Researcher: A tryptophan on a target helix meets side chains from both helices of this 66-residue minibinder. The target is a cytoplasmic protein from Gammaproteobacteria.

Target sequence: MEVIFIKGDGRYGRLCCVPEDASRTETQMPEQGIAPHDMIHYVVEKTLGIGGAFYGQLKAGANISFTLEHNQLSRQIADKTQVWQTESMVEALQSLYWSQDLNFEGFCYLLAQGCEQRGLTVPAVSEHEFRQIIDEITELTRQWQALIQGQSMTLVF

Starting binder: MSKQERASRAKKIYQSLIPYRVRRYAWLLAILDDDDDDEPSDDDEAEAVSEVRFSFRLLIKYLARS

Predicted starting complex, target first:
């Protein structure tokens, strides 16, 4: 599945997904901050092999807006635990980038707090996997910040 | 940039994203609840607000510890 991040005017860009066996889907996304929220989702879900969260649903043909006509596909693919574990990881990573403190101990603390609050088991993320995630987010952020309005980045999920 | 300036900027950015996150989480909750209503309910929206408020408090706690 192609995942296309399109630079906007500094407030809202676009995310477009092109699954092999389904119609393309597109929505506006906030581009404020360091990296788009959904770009962090891409790195986490791809690196850790997570199939039941945001991009797994889109790859199965769900619409990014999650409208009525796509809810059945989302419900078949969505894993409640994976969805909220993934959100917890993305929140932790955003907090590290906003604090400019990219350390594994901080990631583990924030992830455990997010999962505990939601009544979830804490997913096992190794320091090696964390470093892979940080390295990829850092590189994709560099590419994203270099784009001018109307330019895009294409990733494969 | 100072620690205080970073914390202030992070809070402003997060606050600007709150409406988007609330809408996004309300739709996730509606999909995951496995009921016949495919749109977010008032309860789903209230739960989404609670989730976003928790995430914001956690960010603030983390910024304060450094």

Modeller: That is the target's Trp98. All structures and outcomes here are computed, not measured. Each round is compared with the parent sequence, the best design so far, which changes only when a substitution is kept.

Researcher: Binder Leu28, in the first helix, rests against target Val83 and Trp84. Should Leu28→Ala be considered a gain-of-binding variant?

Modeller: No, it is predicted to lose binding. No reliable pose emerges; alanine is probably too short to cover this hydrophobic patch.

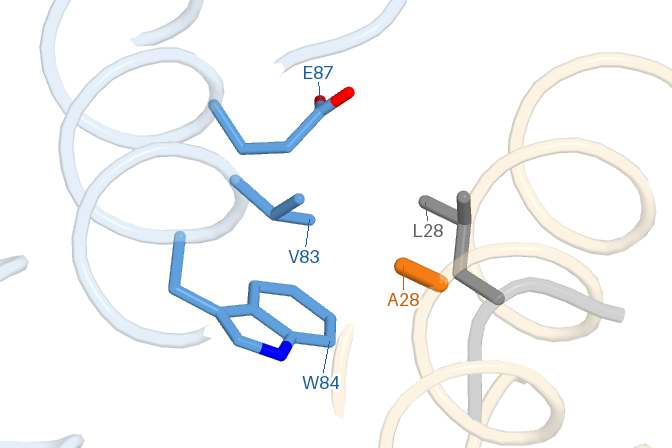
Leu28→Ala near target Val83, Trp84 and Glu87, with the old side chain gray, the new one orange and target residues blue. Throughout, dashed lines are the polar contacts of just the one model drawn; some don't hold up in repeat predictions, and the text doesn't count them.

Researcher: Binder Ile31 touches target Phe66 and Ser74, and second-helix Phe54 touches target Gln117. Does Ile31→Ala + Phe54→Val make the binder less sticky?

Modeller: Yes, less sticky in the prediction, and its placement is uncertain. Both substitutions remove nonpolar surface, so either could be responsible.

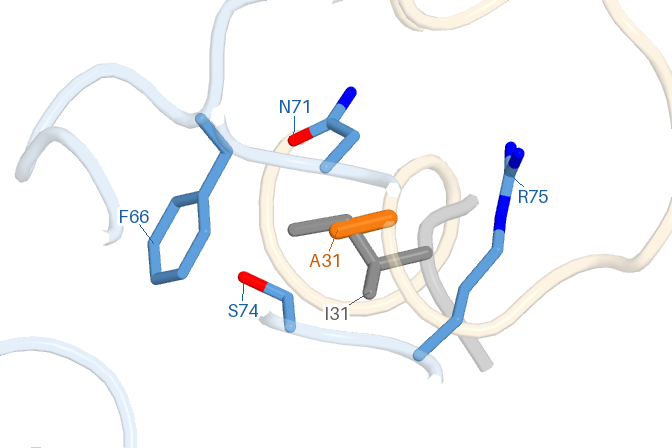
Ile31→Ala near target Phe66, Asn71, Ser74 and Arg75.

Researcher: Binder Tyr25 lies against target Trp84 and Glu87, hydrogen-bonding to Glu87 and Glu91. Good or bad for binding: Tyr25→Phe?

Modeller: Predicted to be bad, with no dependable pose. Only the hydroxyl is removed, which suggests its bonds to the glutamates matter.

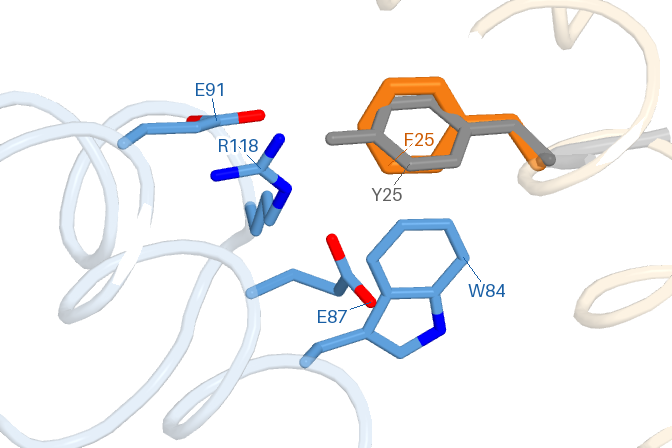
Tyr25→Phe near target Trp84, Glu87, Glu91 and Arg118.

Researcher: Would Phe54→Trp, at the binder's contact with target Gln117, count as a gain?

Modeller: Yes, it gains predicted binding and is kept. The larger ring reaches target Gln113 and Gly114 and hydrogen-bonds to Gln117, plausibly gripping that helix better.

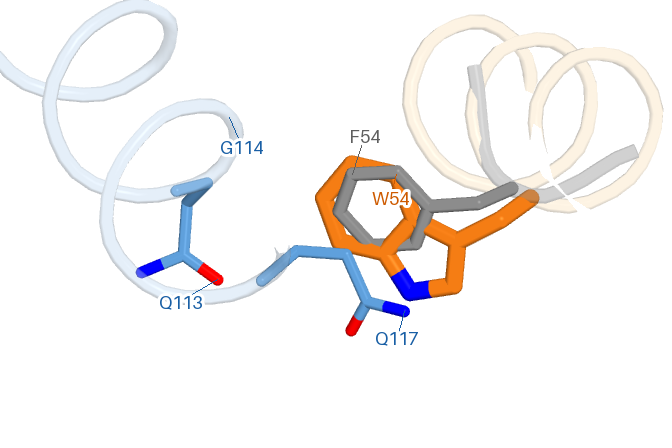
Phe54→Trp near target Gln113, Gly114 and Gln117.

Researcher: Does Tyr25→Asp, replacing the hydrogen-bond partner of target Glu87 and Glu91, leave the binder less sticky?

Modeller: Yes, far less, as modelled. Aspartate still touches target Trp84 but loses those bonds and puts negative charge beside Glu87, which likely repels it. Binder Leu28 also loses Trp84.

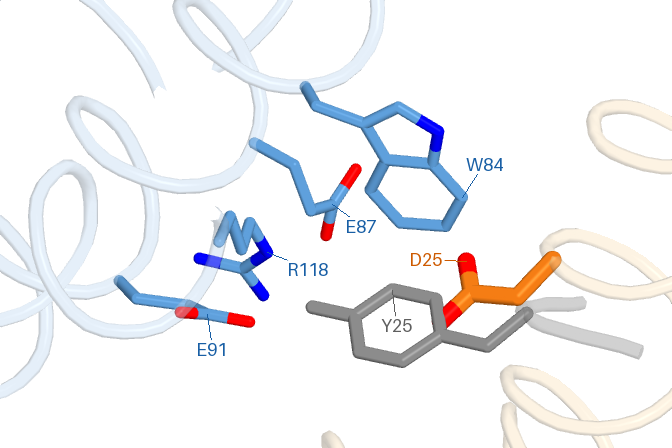
Tyr25→Asp near target Trp84, Glu87, Glu91 and Arg118.

Researcher: Binder Leu58, in the second helix, nestles against target Leu110 and Gln113. Is Leu58→Phe good or bad?

Modeller: Very bad for predicted binding. The binder has no convincing placement; perhaps this space fits leucine too closely to admit a ring.

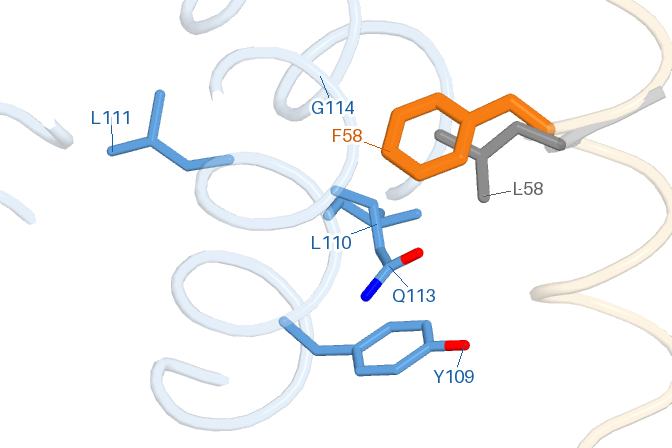
Leu58→Phe near target Tyr109, Leu110, Leu111, Gln113 and Gly114.

Researcher: Binder Tyr14 touches target Trp98, while Tyr62 sits among target Leu96, Ser99, Gly106, Tyr109 and Leu110. Is Tyr14→His + Tyr62→Phe a gain-of-binding variant?

Modeller: No, predicted binding is about neutral. Histidine keeps Trp98, and phenylalanine keeps all but Ser99, although binder Ser55 loses its hydrogen bond to target Glu91. Rings may suffice at both positions.

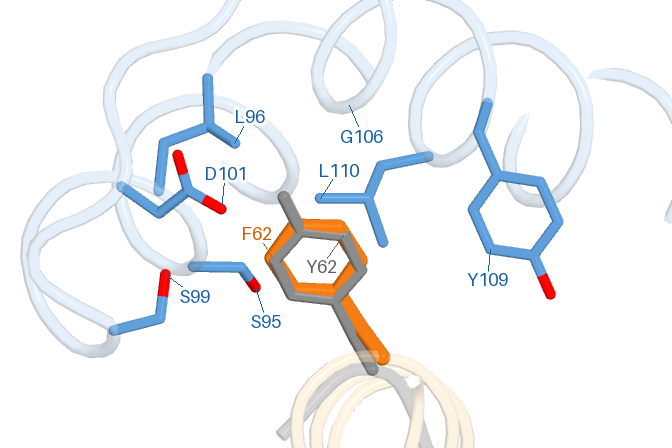
Tyr62→Phe near target Ser95, Leu96, Ser99, Asp101, Gly106, Tyr109 and Leu110.

Researcher: Binder Ala10 also touches target Trp98. With Ala10→Leu + Tyr62→Ile, the latter in that same pocket by target Tyr109, is the binder less sticky?

Modeller: Yes, much less in the prediction, with no trustworthy pose. Leucine might crowd Trp98, or isoleucine might fill the pocket poorly; the pair leaves this unresolved.

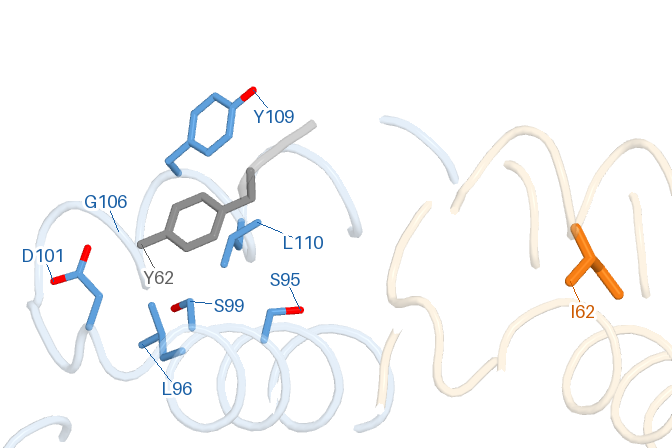
Tyr62→Ile laid onto the parent's pose, near target Ser95, Leu96, Ser99, Asp101, Gly106, Tyr109 and Leu110.

Researcher: Binder Glu39, in the loop, makes no lasting target contact. Good or bad: Glu39→Thr?

Modeller: Neither, by prediction. Threonine touches target Leu68, but this peripheral contact apparently adds little.

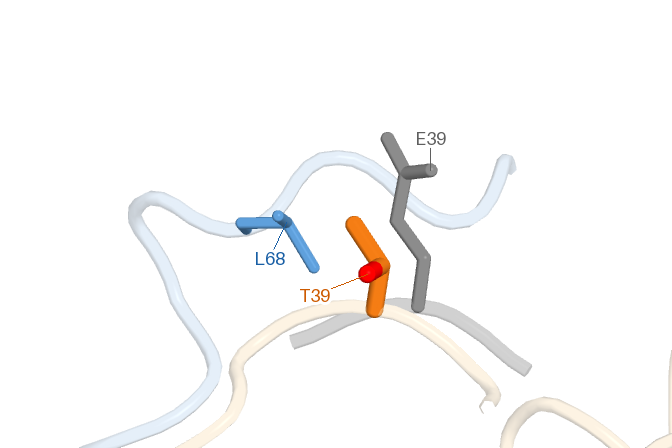
Glu39→Thr near target Leu68.

Researcher: Should Ala10→Val, beside target Trp98, be considered a gain?

Modeller: Yes, it gains computed binding and joins Trp54 in the parent sequence. Valine keeps the contact, and binder Arg6 gains a hydrogen bond to target Gln100. A little more nonpolar bulk probably sits more snugly against the indole.

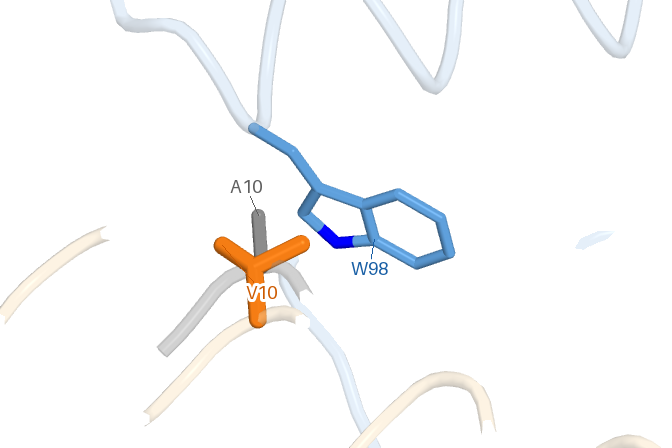
Ala10→Val near target Trp98.

Researcher: Binder Trp27 touches target Phe66 and Thr67 and hydrogen-bonds to Phe66's backbone; binder Leu63 touches target Ser99. Does Trp27→Arg + Leu63→Ala reduce stickiness?

Modeller: Yes, it is predicted to be less sticky. Arginine still touches Phe66 but bonds to target Ser65's backbone instead, while alanine only grazes Ser99. Binder Arg6 loses target Gln100, and Leu59 loses Trp98. Thinner packing at either site could explain the decline.

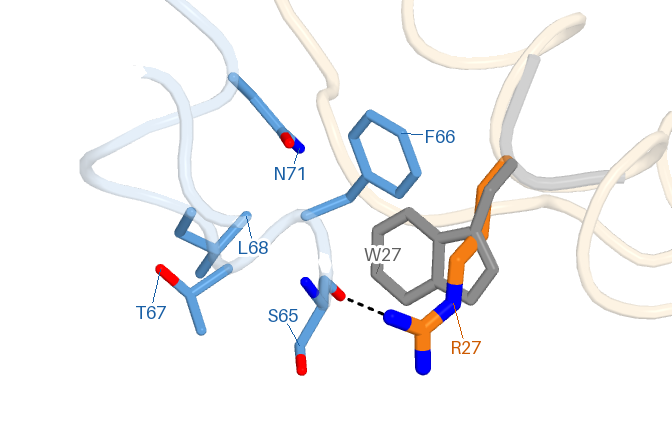
Trp27→Arg near target Ser65, Phe66, Thr67, Leu68 and Asn71.

Researcher: Binder Tyr14 leans on target Trp98, and Lys61 just brushes target Tyr109. Good or bad: Tyr14→Lys + Lys61→His?

Modeller: Very bad, in the model. Neither new residue holds a contact, binder Val10 loses Trp98, and Arg6 loses target Gln100. Removing the ring may loosen this corner, though His61 could contribute.

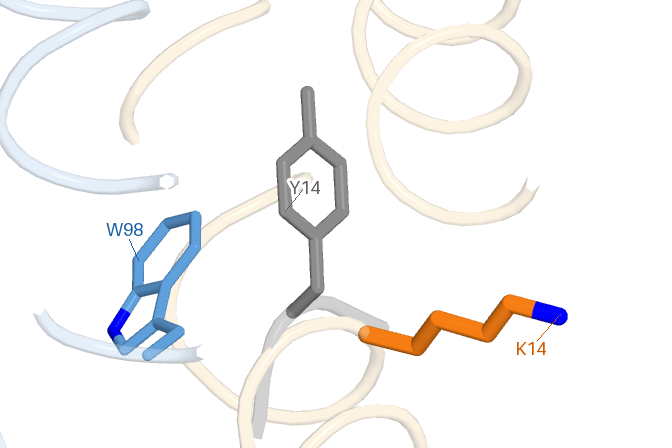
Tyr14→Lys near target Trp98.

Researcher: Binder Glu51 forms a salt bridge with target Arg118; Trp54 covers target Gln113, Gly114 and Gln117, hydrogen-bonding to the last. Is Glu51→Asp + Trp54→Phe a gain?

Modeller: Yes, it gains predicted binding, and both are kept. Aspartate retains the salt bridge despite nearing target Glu91, and phenylalanine touches only Gln117. Binder Tyr62 gains a hydrogen bond to target Asn103, while Tyr20 loses one to target Asp38. These contacts don't readily explain the gain, especially as tryptophan beat phenylalanine earlier.

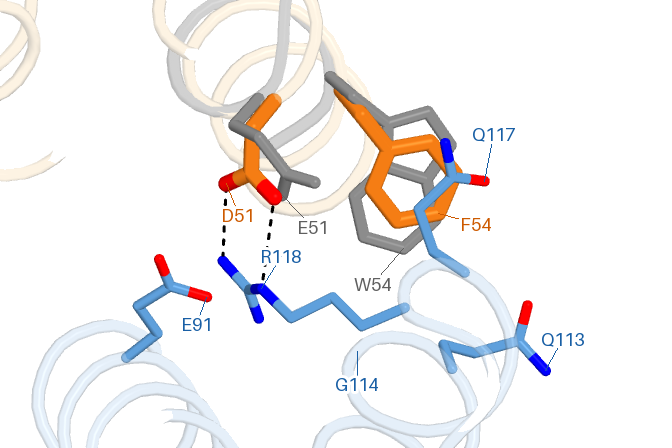
Glu51→Asp + Trp54→Phe near target Glu91, Gln113, Gly114, Gln117 and Arg118.

Researcher: Binder Leu32 contacts target Lys80, Val83 and Trp84, and Leu58 contacts target Leu110 and Gln113. Is the binder less sticky with Leu32→Met + Leu58→Asn?

Modeller: Yes, predicted stickiness falls sharply, and the pose is unresolved. Polar asparagine seems ill suited to Leu110, but methionine may share the blame.

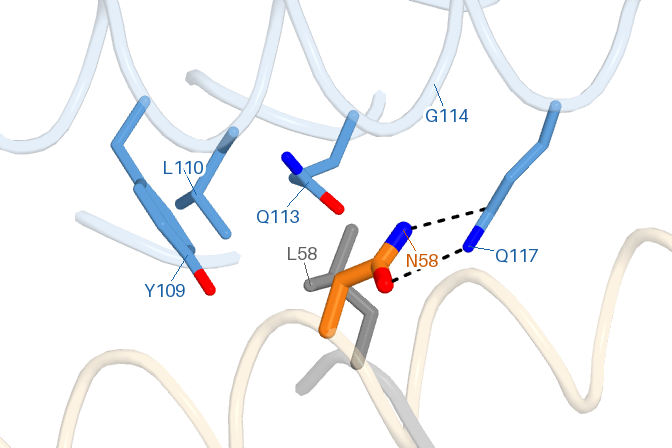
Leu58→Asn near target Tyr109, Leu110, Gln113, Gly114 and Gln117.

Researcher: Binder Ile13 now rests against Gln32 in a target loop. Good or bad: Ile13→Asn?

Modeller: Predicted to be very bad. Yet asparagine touches target Trp98, a backbone hydrogen bond forms with Gln32, and polar contacts appear elsewhere. The contacts don't explain the loss; burying an amide or destabilizing the binder's helix might.

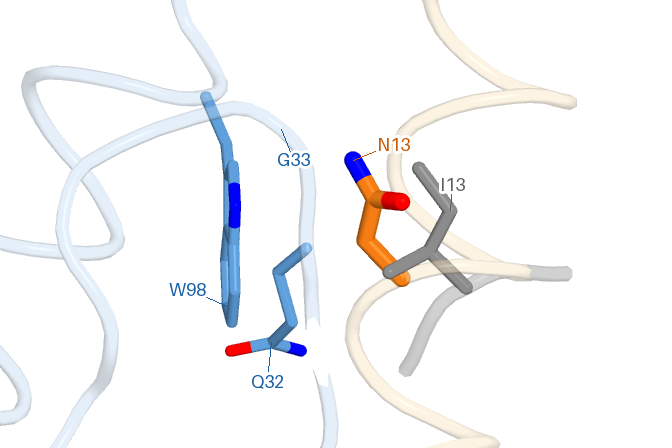
Ile13→Asn near target Gln32, Gly33 and Trp98.

Researcher: Binder Phe54 again meets target Gln117. Does Phe54→Met qualify as a gain?

Modeller: No, it loses modelled binding. Methionine scarcely reaches Gln117, and binder Tyr62 loses its bond to target Asn103, though Ser55 gains one to target Arg118. A flat ring, whether phenylalanine or tryptophan, seems to fit better.

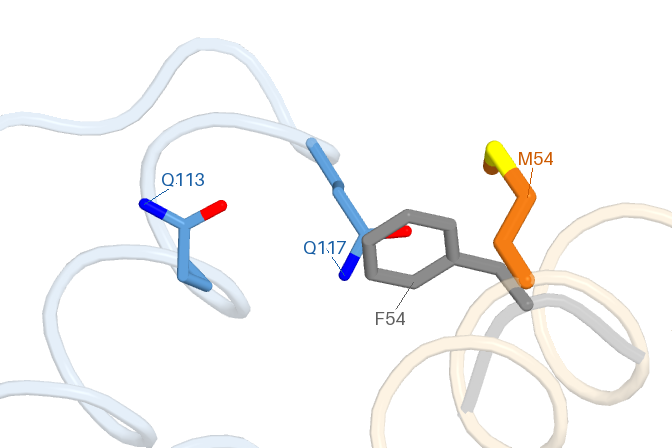
Phe54→Met near target Gln113 and Gln117.

Researcher: Does Leu28→His, against target Val83 and Trp84, make the binder less sticky?

Modeller: No, it is predicted to be about equally sticky. Histidine keeps both contacts and hydrogen-bonds to target Glu87, while binder Tyr62 loses its bond to target Asn103. Unlike alanine, it is presumably large enough to cover the patch.

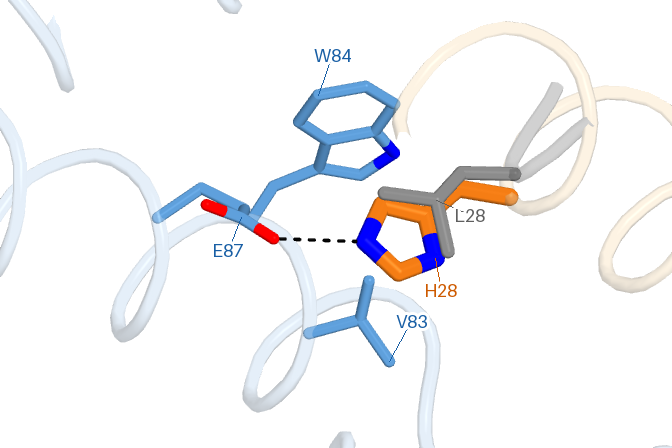
Leu28→His near target Val83, Trp84 and Glu87.

Researcher: The binder's loop residue Asp38 touches target Leu68 and Asn71, with a backbone hydrogen bond to Asn71 and a salt bridge to target Arg75. Good or bad: Asp38→Thr?

Modeller: Neither, as computed. Threonine holds no contact, but binder Asp37 takes over the salt bridge, which probably compensates.

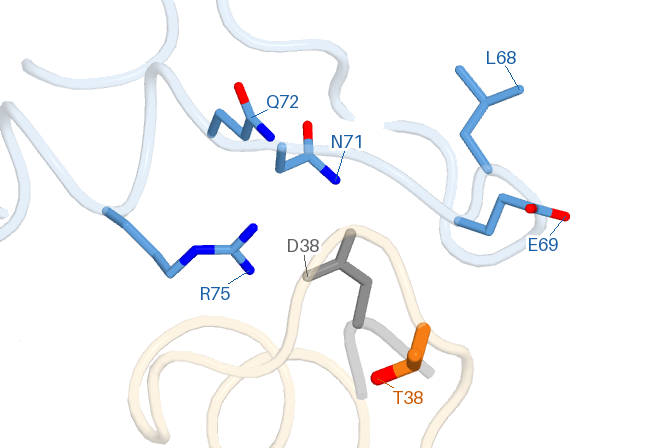
Asp38→Thr near target Leu68, Glu69, Asn71, Gln72 and Arg75.

Researcher: Which design comes out best overall?

Modeller: The one carrying Ala10→Val + Glu51→Asp, with position 54 back at phenylalanine. Its predicted binding is far better than the starting binder's, and its interface is modelled with confidence.

Final binder: MSKQERASRVKKIYQSLIPYRVRRYAWLLAILDDDDDDEPSDDDEAEAVSDVRFSFRLLIKYLARS

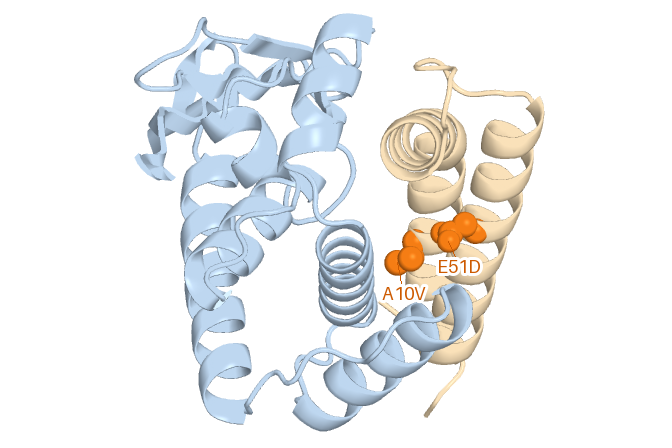
The final complex, with the target pale blue, the binder pale orange and side chains that differ from the start as orange spheres.

Researcher: What does this target want from a binder?

Modeller: The predictions favor nonpolar cover for its two tryptophans. Around target Trp98, that means valine at binder position 10, isoleucine at 13 and probably a ring at 14. At target Trp84, it means leucine or histidine at 28, and tyrosine at 25, whose hydroxyl reaches target Glu87 and Glu91.

In the binder's second helix, they favor an aromatic at 54, leucine at 58 and probably an aromatic at 62. An acid at 51 pairs with target Arg118, with aspartate preferred at least in combination with Phe54. Loop positions 38 and 39 appear tolerant.

They disfavor negative charge or a missing hydroxyl at binder position 25, alanine at 28, asparagine at 13, methionine at 54 and phenylalanine at 58. Extra hydrogen bonds alone do not reliably improve predicted binding.